Biochemist: Which surface of the target does this nanobody cover?

Structural biologist: The target is a PqqD family protein from Rhodospirillum rubrum, and the binder covers a face made of helices, a strand edge and neighbouring loops, with both hydrophobic and acidic side chains. Nothing here has been assayed: the structures and all effects on binding are computed.

Biochemist: The target sequence is: MERRPDHSKDFAFMITLASRIAIRPGLMAREIDDEMVMMDIESGQYFTLDGVGTEVWRLLGQPIQVSTLGDRLMELYEGDRTAIDADLLRFLESLLEKRLIEIRP

The starting nanobody is: QVQLVESGGGLVQPRGSLRLSCAASGFTFSSYWMSWYRQAPGKEREMVSTIFSSGSSTNYSDSVKGRFTISRDNAKNTVYLHMNSLKPEDTAVYYCNAGMFPPRPWGQGTQVTVSS

This is the structural model for those sequences.
Amino acid sequence: MERRPDHSKDFAFMITLASRIAIRPGLMAREIDDEMVMMDIESGQYFTLDGVGTEVWRLLGQPIQVSTLGDRLMELYEGDRTAIDADLLRFLESLLEKRLIEIRP
Amino acid sequence: QVQLVESGGGLVQPRGSLRLSCAASGFTFSSYWMSWYRQAPGKEREMVSTIFSSGSSTNYSDSVKGRFTISRDNAKNTVYLHMNSLKPEDTAVYYCNAGMFPPRPWGQGTQVTVSS
């Protein structure tokens, strides 16, 4: 028990525009009145998303490359692609930190 | 502790103008998208407008496009909603929200009443 498995790739790596991401198995989710309500089955912890976050979650219905997710957001939100990508990446990192999504090969 | 405080609401005549403010504290305001929502009596809360962290990317619901302008001042940790050409159907409590995860509880909002 002294040697940890090497999780540095999973733990230390940032999500990039080239990353493929998916909703982690083991979550229950239901959309109620334009809010997304999610529960981690193992921990019983609840999470909610509103507005833009709910739109992002809908687009994660299947595994997707982050750059493609950005393309989809550009259809919904006018403006500078670089700004949308930056905010998207930050939001996705928050979801990853809470183990709601995972990076796929 | 994250706080979002809406202000600037009031009673206004049709075709009038109003500027709402949302003062933010307790988080790095400049890193998050900000949104305005509204809720009229008996209706679901609906998105009005969103502004991304840089201030250069925005979205508006169809009902307010061309009449409302969202802006932000990252130095003052404040987001604004400039409302022009107000109509009775714009009557609602207006709320701001940050694109944080986990999301924050809604504030008290600010009442906008457009009288005929």

Numbering runs sequentially along each chain, not by an antibody scheme. The first trial gives the binder proline in place of Ser57, leucine in place of Thr58 and arginine in place of Pro102. What happens?

Structural biologist: It is predicted to bind far more weakly, with no reliable pose. Originally, Ser57 and Thr58 in CDR2 hydrogen-bond to the backbone of the target's Asp80 and Glu78, while Pro102 in CDR3 rests on its Lys98. Proline might distort CDR2, but no single replacement can be blamed.

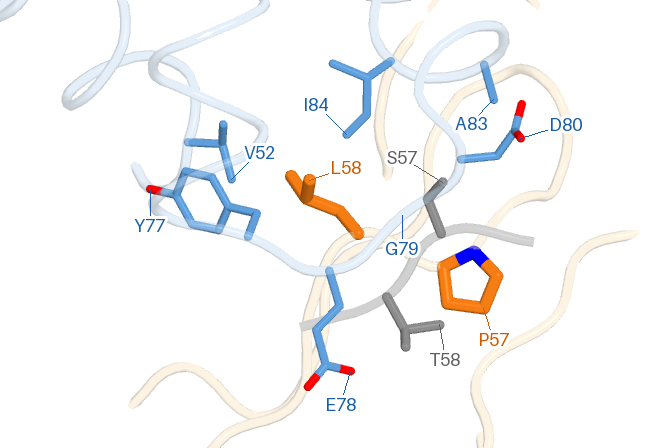
Proline in place of Ser57 and leucine in place of Thr58 near the target's Glu78 and Asp80, with old side chains gray, new ones orange and target residues blue. These views use one predicted model apiece and draw its polar contacts as dashes; the discussion ignores those that don't recur across predictions.

Biochemist: What about methionine in place of Trp33, aspartate in place of Thr58 and tryptophan in place of Asn59?

Structural biologist: A predicted loss, and a different pose. Trp33 in CDR1 lies against the target's Val52, Asp87 and Phe91, whereas methionine sits by Glu35, Thr48 and Asp50. Position 58 lets go of the target's Glu78, and position 59 leaves Leu76 and Tyr77 for Tyr46. The original residues probably help fix the binder's orientation.

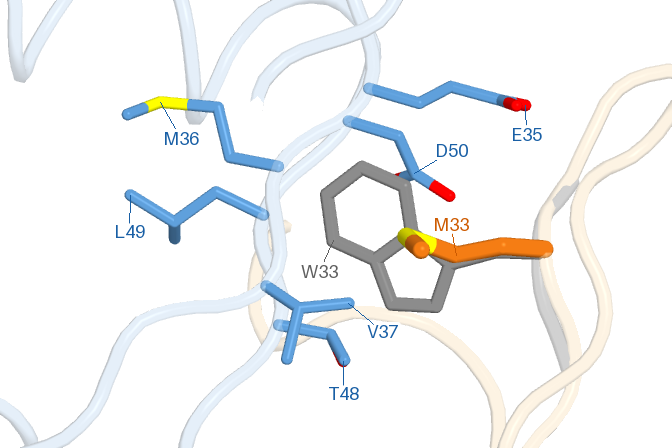
Methionine in place of Trp33 by the target's Glu35, Thr48 and Asp50, with the old binder laid onto the new pose.

Biochemist: And glycine in place of Ser53, asparagine in place of Ser57 and serine in place of Phe101?

Structural biologist: That is predicted to bind more weakly. Glycine keeps the backbone hydrogen bond to the target's Asp87 but lacks serine's side-chain bond, and asparagine bonds to Glu78 instead of Asp80. Phe101 in CDR3 covers a largely hydrophobic patch including the target's Phe47, Leu49 and Leu95; serine merely hydrogen-bonds to Thr48. Uncovering that patch is plausibly part of the cost.

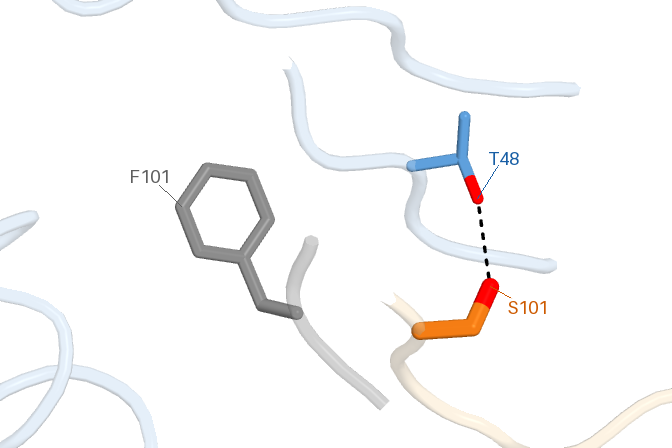
Serine in place of Phe101 beside the target's Thr48, with the old binder laid onto the new pose.

Biochemist: Next comes tryptophan in place of Ser31, asparagine in place of Trp33 and tyrosine in place of Asn97.

Structural biologist: The predicted loss is large, and the pose is too uncertain to read. Beforehand, Ser31 touches the target's Arg90, and Asn97 only grazes its Asp50. Removing Trp33's broad ring may matter, though the added bulk elsewhere could too.

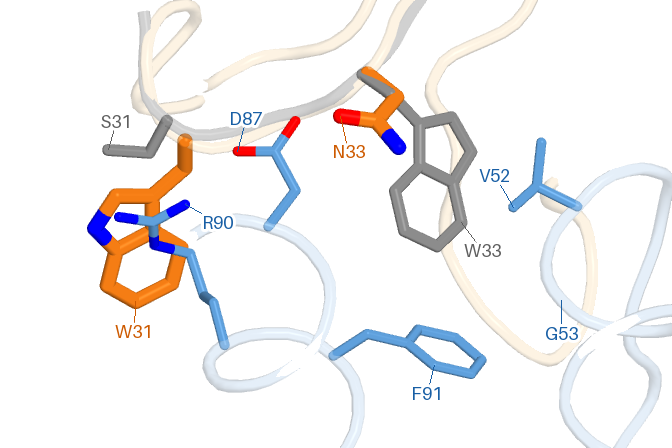
Tryptophan in place of Ser31 and asparagine in place of Trp33, laid onto the earlier pose near the target's Val52, Arg90 and Phe91.

Biochemist: How about aspartate in place of Ser31, tryptophan in place of Tyr32 and isoleucine in place of Pro102?

Structural biologist: It is predicted to bind more tightly, and becomes the best design so far. Asp31 keeps the backbone bond to the target's Arg90 and brings a complementary charge. Trp32 lies against Arg90 and Phe91, where tyrosine hardly reached the target, and Ile102 adds the target's Phe47 to the Lys98 contact. Any of these could contribute.

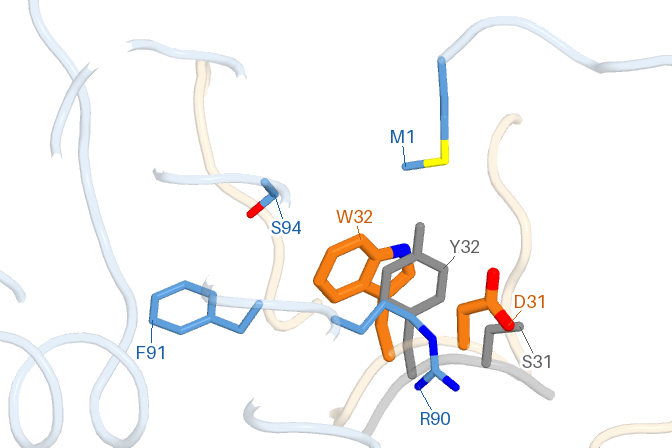
Aspartate in place of Ser31 and tryptophan in place of Tyr32 near the target's Arg90 and Phe91.

Biochemist: On that design, what does alanine in place of Ser57 do?

Structural biologist: It gives a predicted gain and is carried forward. Alanine still sits against the target's Gly79 and Ile84. Serine's hydrogen bond to the Asp80 backbone disappears, and the binder's Ser56 pairs with Asp80 backbone to backbone instead. I infer that this pairing suits the loop better, even though the binder's Trp32 slips off Arg90.

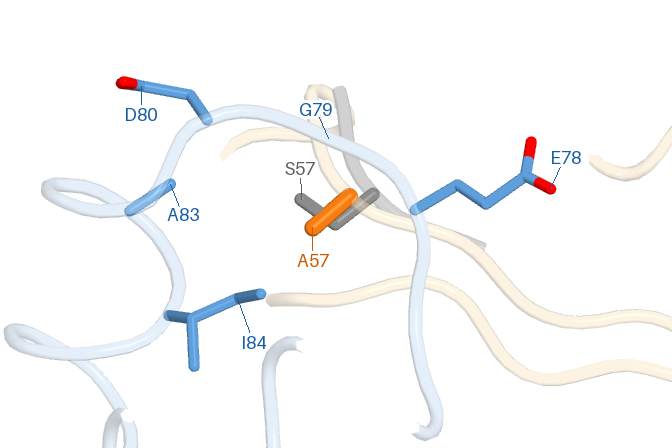
Alanine in place of Ser57 beside the target's Gly79, Asp80 and Ile84.

Biochemist: Then aspartate in place of Met100?

Structural biologist: Predicted binding is about unchanged, so methionine stays. It touches the target's Leu49, Leu95 and Lys98, while aspartate finds no stable partner, and the binder's Arg104 loses its salt bridge to Glu35. Those contacts appear dispensable, or are offset by the binder's Phe52 reaching the target's Val52.

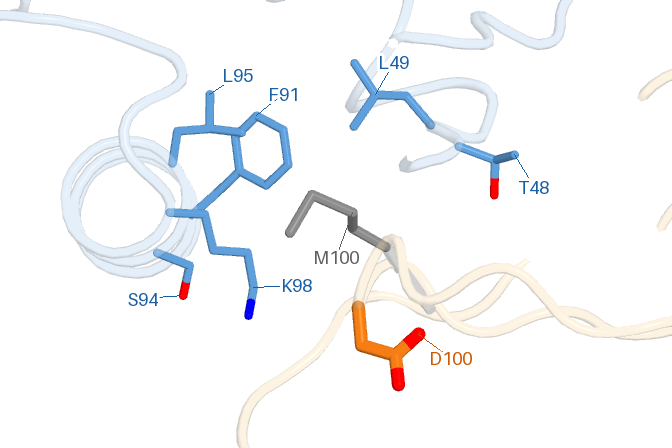
Aspartate in place of Met100 near the target's Leu49, Leu95 and Lys98.

Biochemist: What of leucine in place of Phe52, valine in place of Thr58 and glutamate in place of Gly99?

Structural biologist: The binder is predicted to bind much more weakly. Phe52 in CDR2 spans the target's Tyr77, Ile84 and Asp87; leucine reaches only Asp87. Valine preserves the backbone pairing with Glu78. Glutamate bonds to the backbone of the target's Asp50, which glycine scarcely touched, but brings like charges together. The binder's Ser56 also releases Asp80. I suspect the lost ring, though it is not isolated.

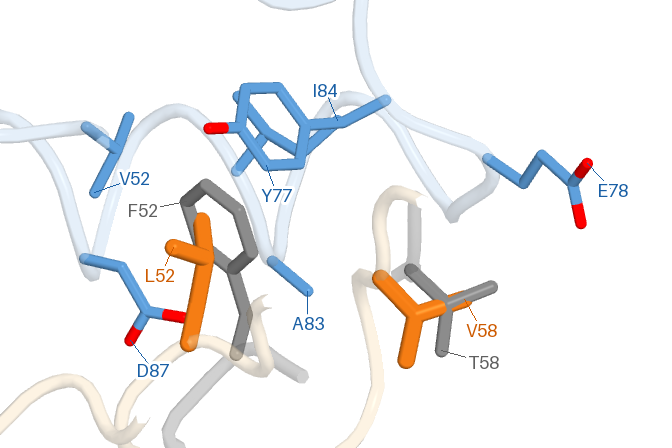
Leucine in place of Phe52 and valine in place of Thr58 near the target's Tyr77, Glu78, Ile84 and Asp87.

Biochemist: And lysine in place of Ser56, arginine in place of Thr58 and aspartate in place of Gly99?

Structural biologist: This is predicted to bind more tightly and becomes the best design so far. Lys56 and Arg58 retain the backbone pairings with the target's Asp80 and Glu78; their positive charges may suit that acidic loop, although neither forms a salt bridge. Asp99 in CDR3 settles against the target's Leu49 and bonds to the backbone of Asp50 and Gly53, despite Asp50's like charge. The binder's Asn97 also bonds to Asp50 as Trp33 releases it. The credit cannot be divided.

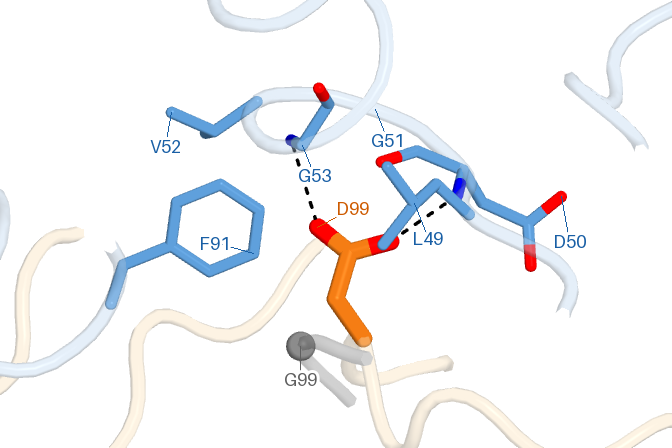
Aspartate in place of Gly99 beside the target's Leu49, Asp50 and Gly53.

Biochemist: From there, leucine in place of Phe52, aspartate in place of Asn59 and glutamine in place of Asp99?

Structural biologist: A large predicted loss. Leucine again touches only the target's Asp87. Asp59 stays against Tyr77 but lacks asparagine's amide donor and loses the bond to the Leu76 backbone. Glutamine bonds to Asp50 without repulsion, yet gives up Gly53. Both designs with Leu52 fare poorly, which is suggestive, but each has other replacements.

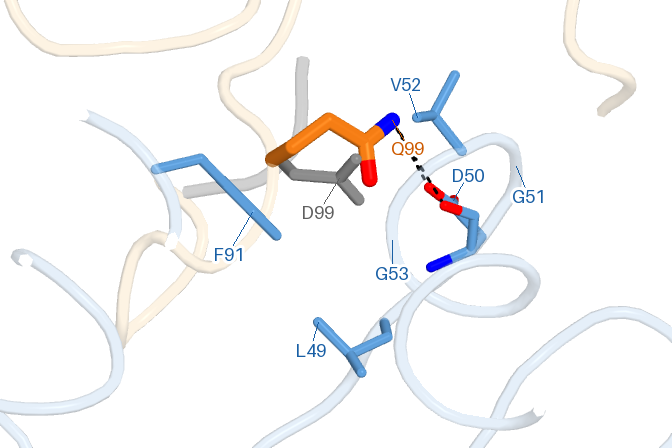
Glutamine in place of Asp99 near the target's Asp50 and Gly53.

Biochemist: What about just aspartate in place of Ser54?

Structural biologist: It is predicted to bind far more weakly. Serine in CDR2 only brushes the target's Ala83, while aspartate rests against it. Elsewhere, the binder's Tyr37 takes over from Asn97 at Asp50, and Pro103 leaves Thr48. These contacts hardly explain so large a drop; a negative charge may be unwelcome near the target's Asp80 and Asp87.

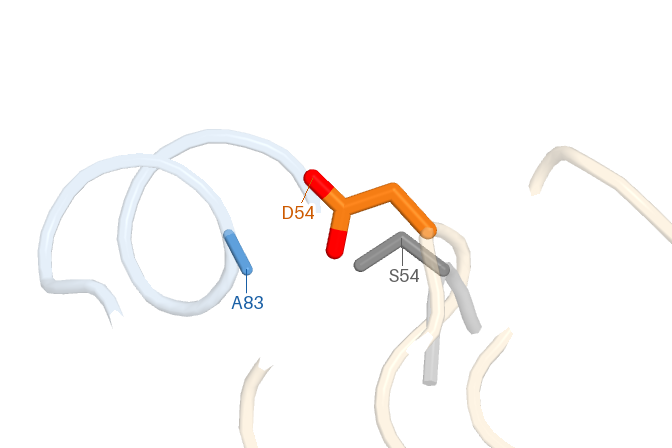
Aspartate in place of Ser54 beside the target's Ala83.

Biochemist: And alanine in place of Asp31, asparagine in place of Ser54 and valine in place of Ile102?

Structural biologist: The prediction is weaker binding. Asp31 makes a salt bridge with the target's Arg90 in the best design so far, and alanine keeps only the backbone bond and packing. Asparagine leans on Ala83, and valine touches Phe47 but loses isoleucine's backbone bond to Thr48. The missing salt bridge is one plausible cause.

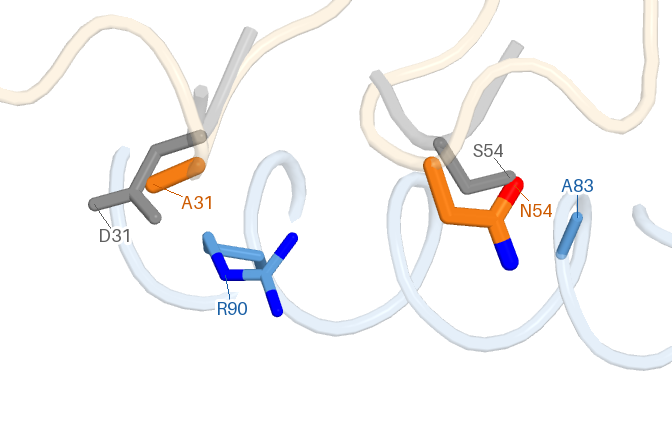
Alanine in place of Asp31 and asparagine in place of Ser54 near the target's Arg90 and Ala83.

Biochemist: How does glutamate in place of Phe52 fare?

Structural biologist: It is predicted to bind much more weakly, and the pose shifts. The ring's contacts with the target's Val52, Tyr77 and Ile84 vanish, leaving a carboxylate by Ala83 and the like-charged Asp87. The binder's Trp33 also leaves Phe91. This lone replacement suggests that the site prefers a hydrophobic ring to an acid.

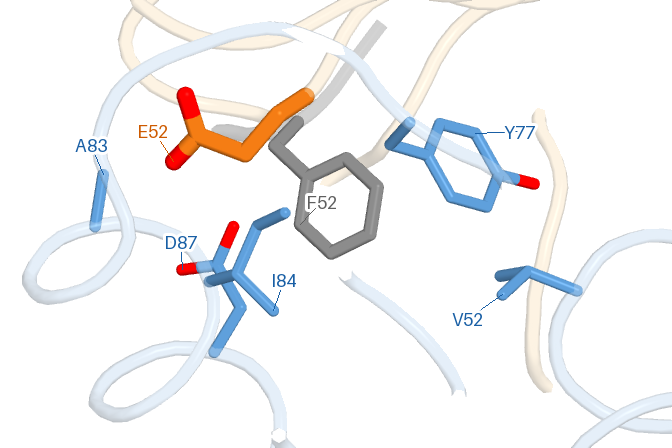
Glutamate in place of Phe52 among the target's Val52, Tyr77, Ile84 and Asp87.

Biochemist: And tyrosine in place of Asp99?

Structural biologist: There is no appreciable predicted change, so aspartate stays. Tyrosine gives up the bonds to the target's Asp50 and Gly53, but escapes the like charge and lies against Phe91. The two arrangements seem to be an even trade.

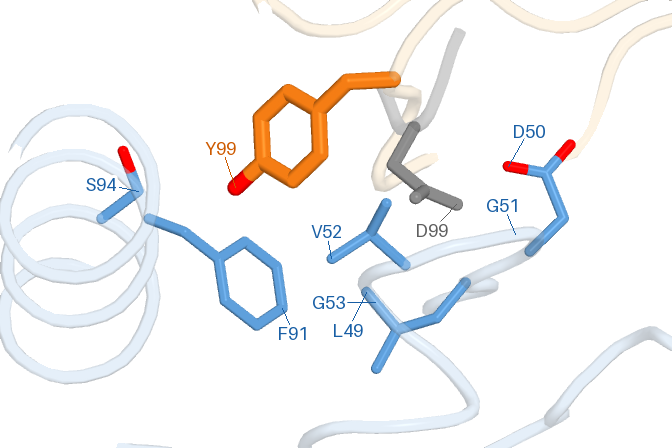
Tyrosine in place of Asp99 near the target's Asp50, Gly53 and Phe91.

Biochemist: Suppose tyrosine in place of Asp99 comes with aspartate in place of Ser54 and aspartate in place of Ala57.

Structural biologist: That brings a large predicted loss, without a dependable pose. Tyrosine alone is neutral and Asp54 alone is costly, so suspicion falls on CDR2. Asp57 may add to the trouble by putting charge where alanine meets the target's Ile84.

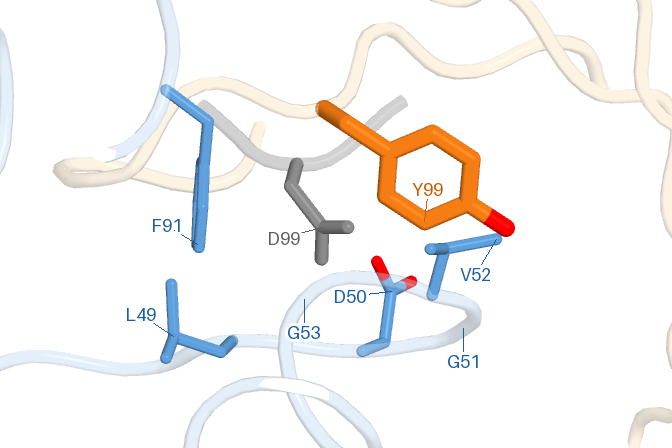
Tyrosine in place of Asp99, shown with the target's Asp50, Gly53 and Phe91.

Biochemist: What about tryptophan in place of Phe52, alanine in place of Ser53 and serine in place of Pro103?

Structural biologist: Binding is predicted to be far weaker. Tryptophan keeps phenylalanine's partners and even reaches the target's Leu73. However, alanine loses the side-chain bond to Asp87, serine largely abandons proline's contacts with Tyr46 and Thr48, and the binder's Asp31 loses its backbone bond and packing with Arg90. The bigger ring either fails to compensate or itself displaces its neighbours.

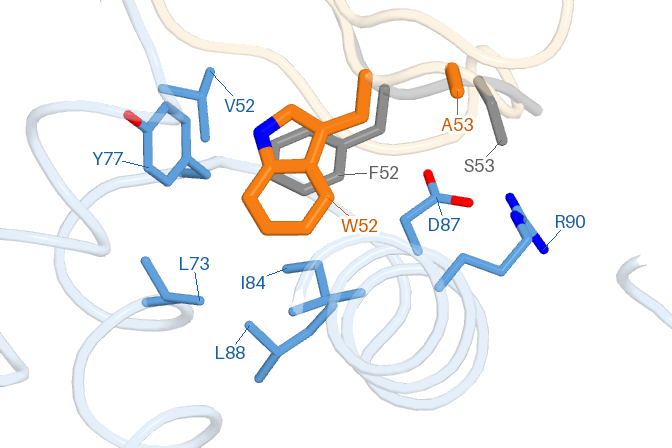
Tryptophan in place of Phe52 and alanine in place of Ser53 near the target's Leu73, Tyr77 and Asp87.

Biochemist: And serine in place of Ala57?

Structural biologist: A large predicted loss. Serine still touches the target's Ile84 and regains its bond to the Asp80 backbone, while the binder's Lys56 loses its pairing there. This mirrors the earlier replacement, supporting the idea that the hydroxyl competes with a better backbone interaction.

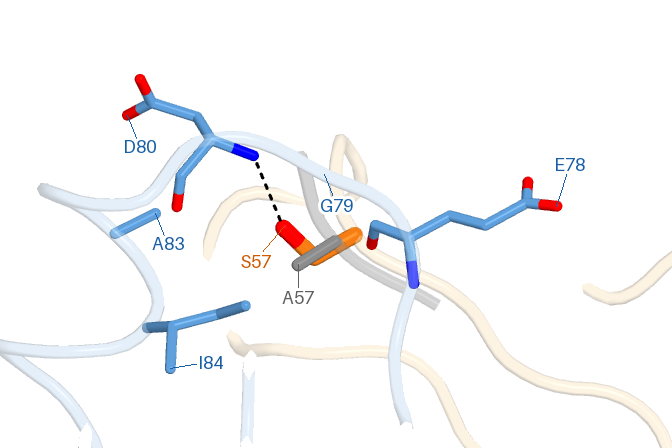
Serine in place of Ala57 beside the target's Asp80 and Ile84.

Biochemist: Which design is best overall?

Structural biologist: The one from the ninth trial, carrying Asp31, Trp32, Lys56, Ala57, Arg58, Asp99 and Ile102. It is predicted to bind far more tightly than the start, with a confidently modelled interface.

Its sequence is: QVQLVESGGGLVQPRGSLRLSCAASGFTFSDWWMSWYRQAPGKEREMVSTIFSSGKARNYSDSVKGRFTISRDNAKNTVYLHMNSLKPEDTAVYYCNADMFIPRPWGQGTQVTVSS

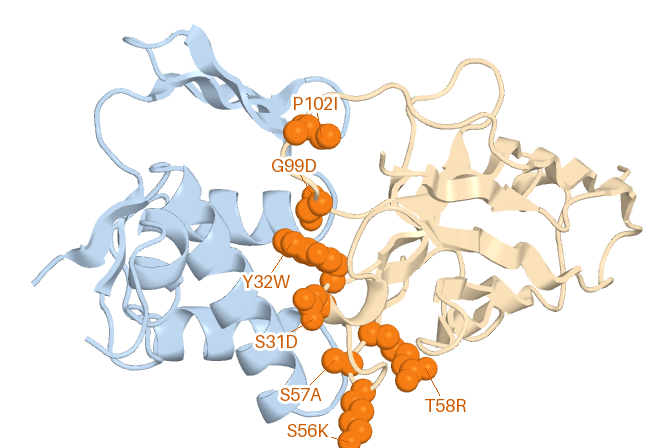
The final complex, with the target pale blue, the binder pale orange and side chains that differ from the start as orange spheres.

Biochemist: So what does this target want from a binder?

Structural biologist: The predictions favor aromatic side chains on its hydrophobic patches: the binder's Phe52 against Val52, Tyr77 and Ile84, and, judging from combined replacements, Trp33 against Val52 and Phe91, and Phe101 against Leu49 and Leu95. They favor backbone pairing from binder positions 56 and 58 to the target's Asp80 and Glu78, with alanine between them. Less certainly, they favor the binder's Asp31 facing Arg90, Ser53 bonding to Asp87 and Asn59 bonding to the Leu76 backbone. Binder position 99 accepts aspartate or tyrosine, and 100 methionine or aspartate. They argue against acids at binder positions 52 and 54, and against serine at 57.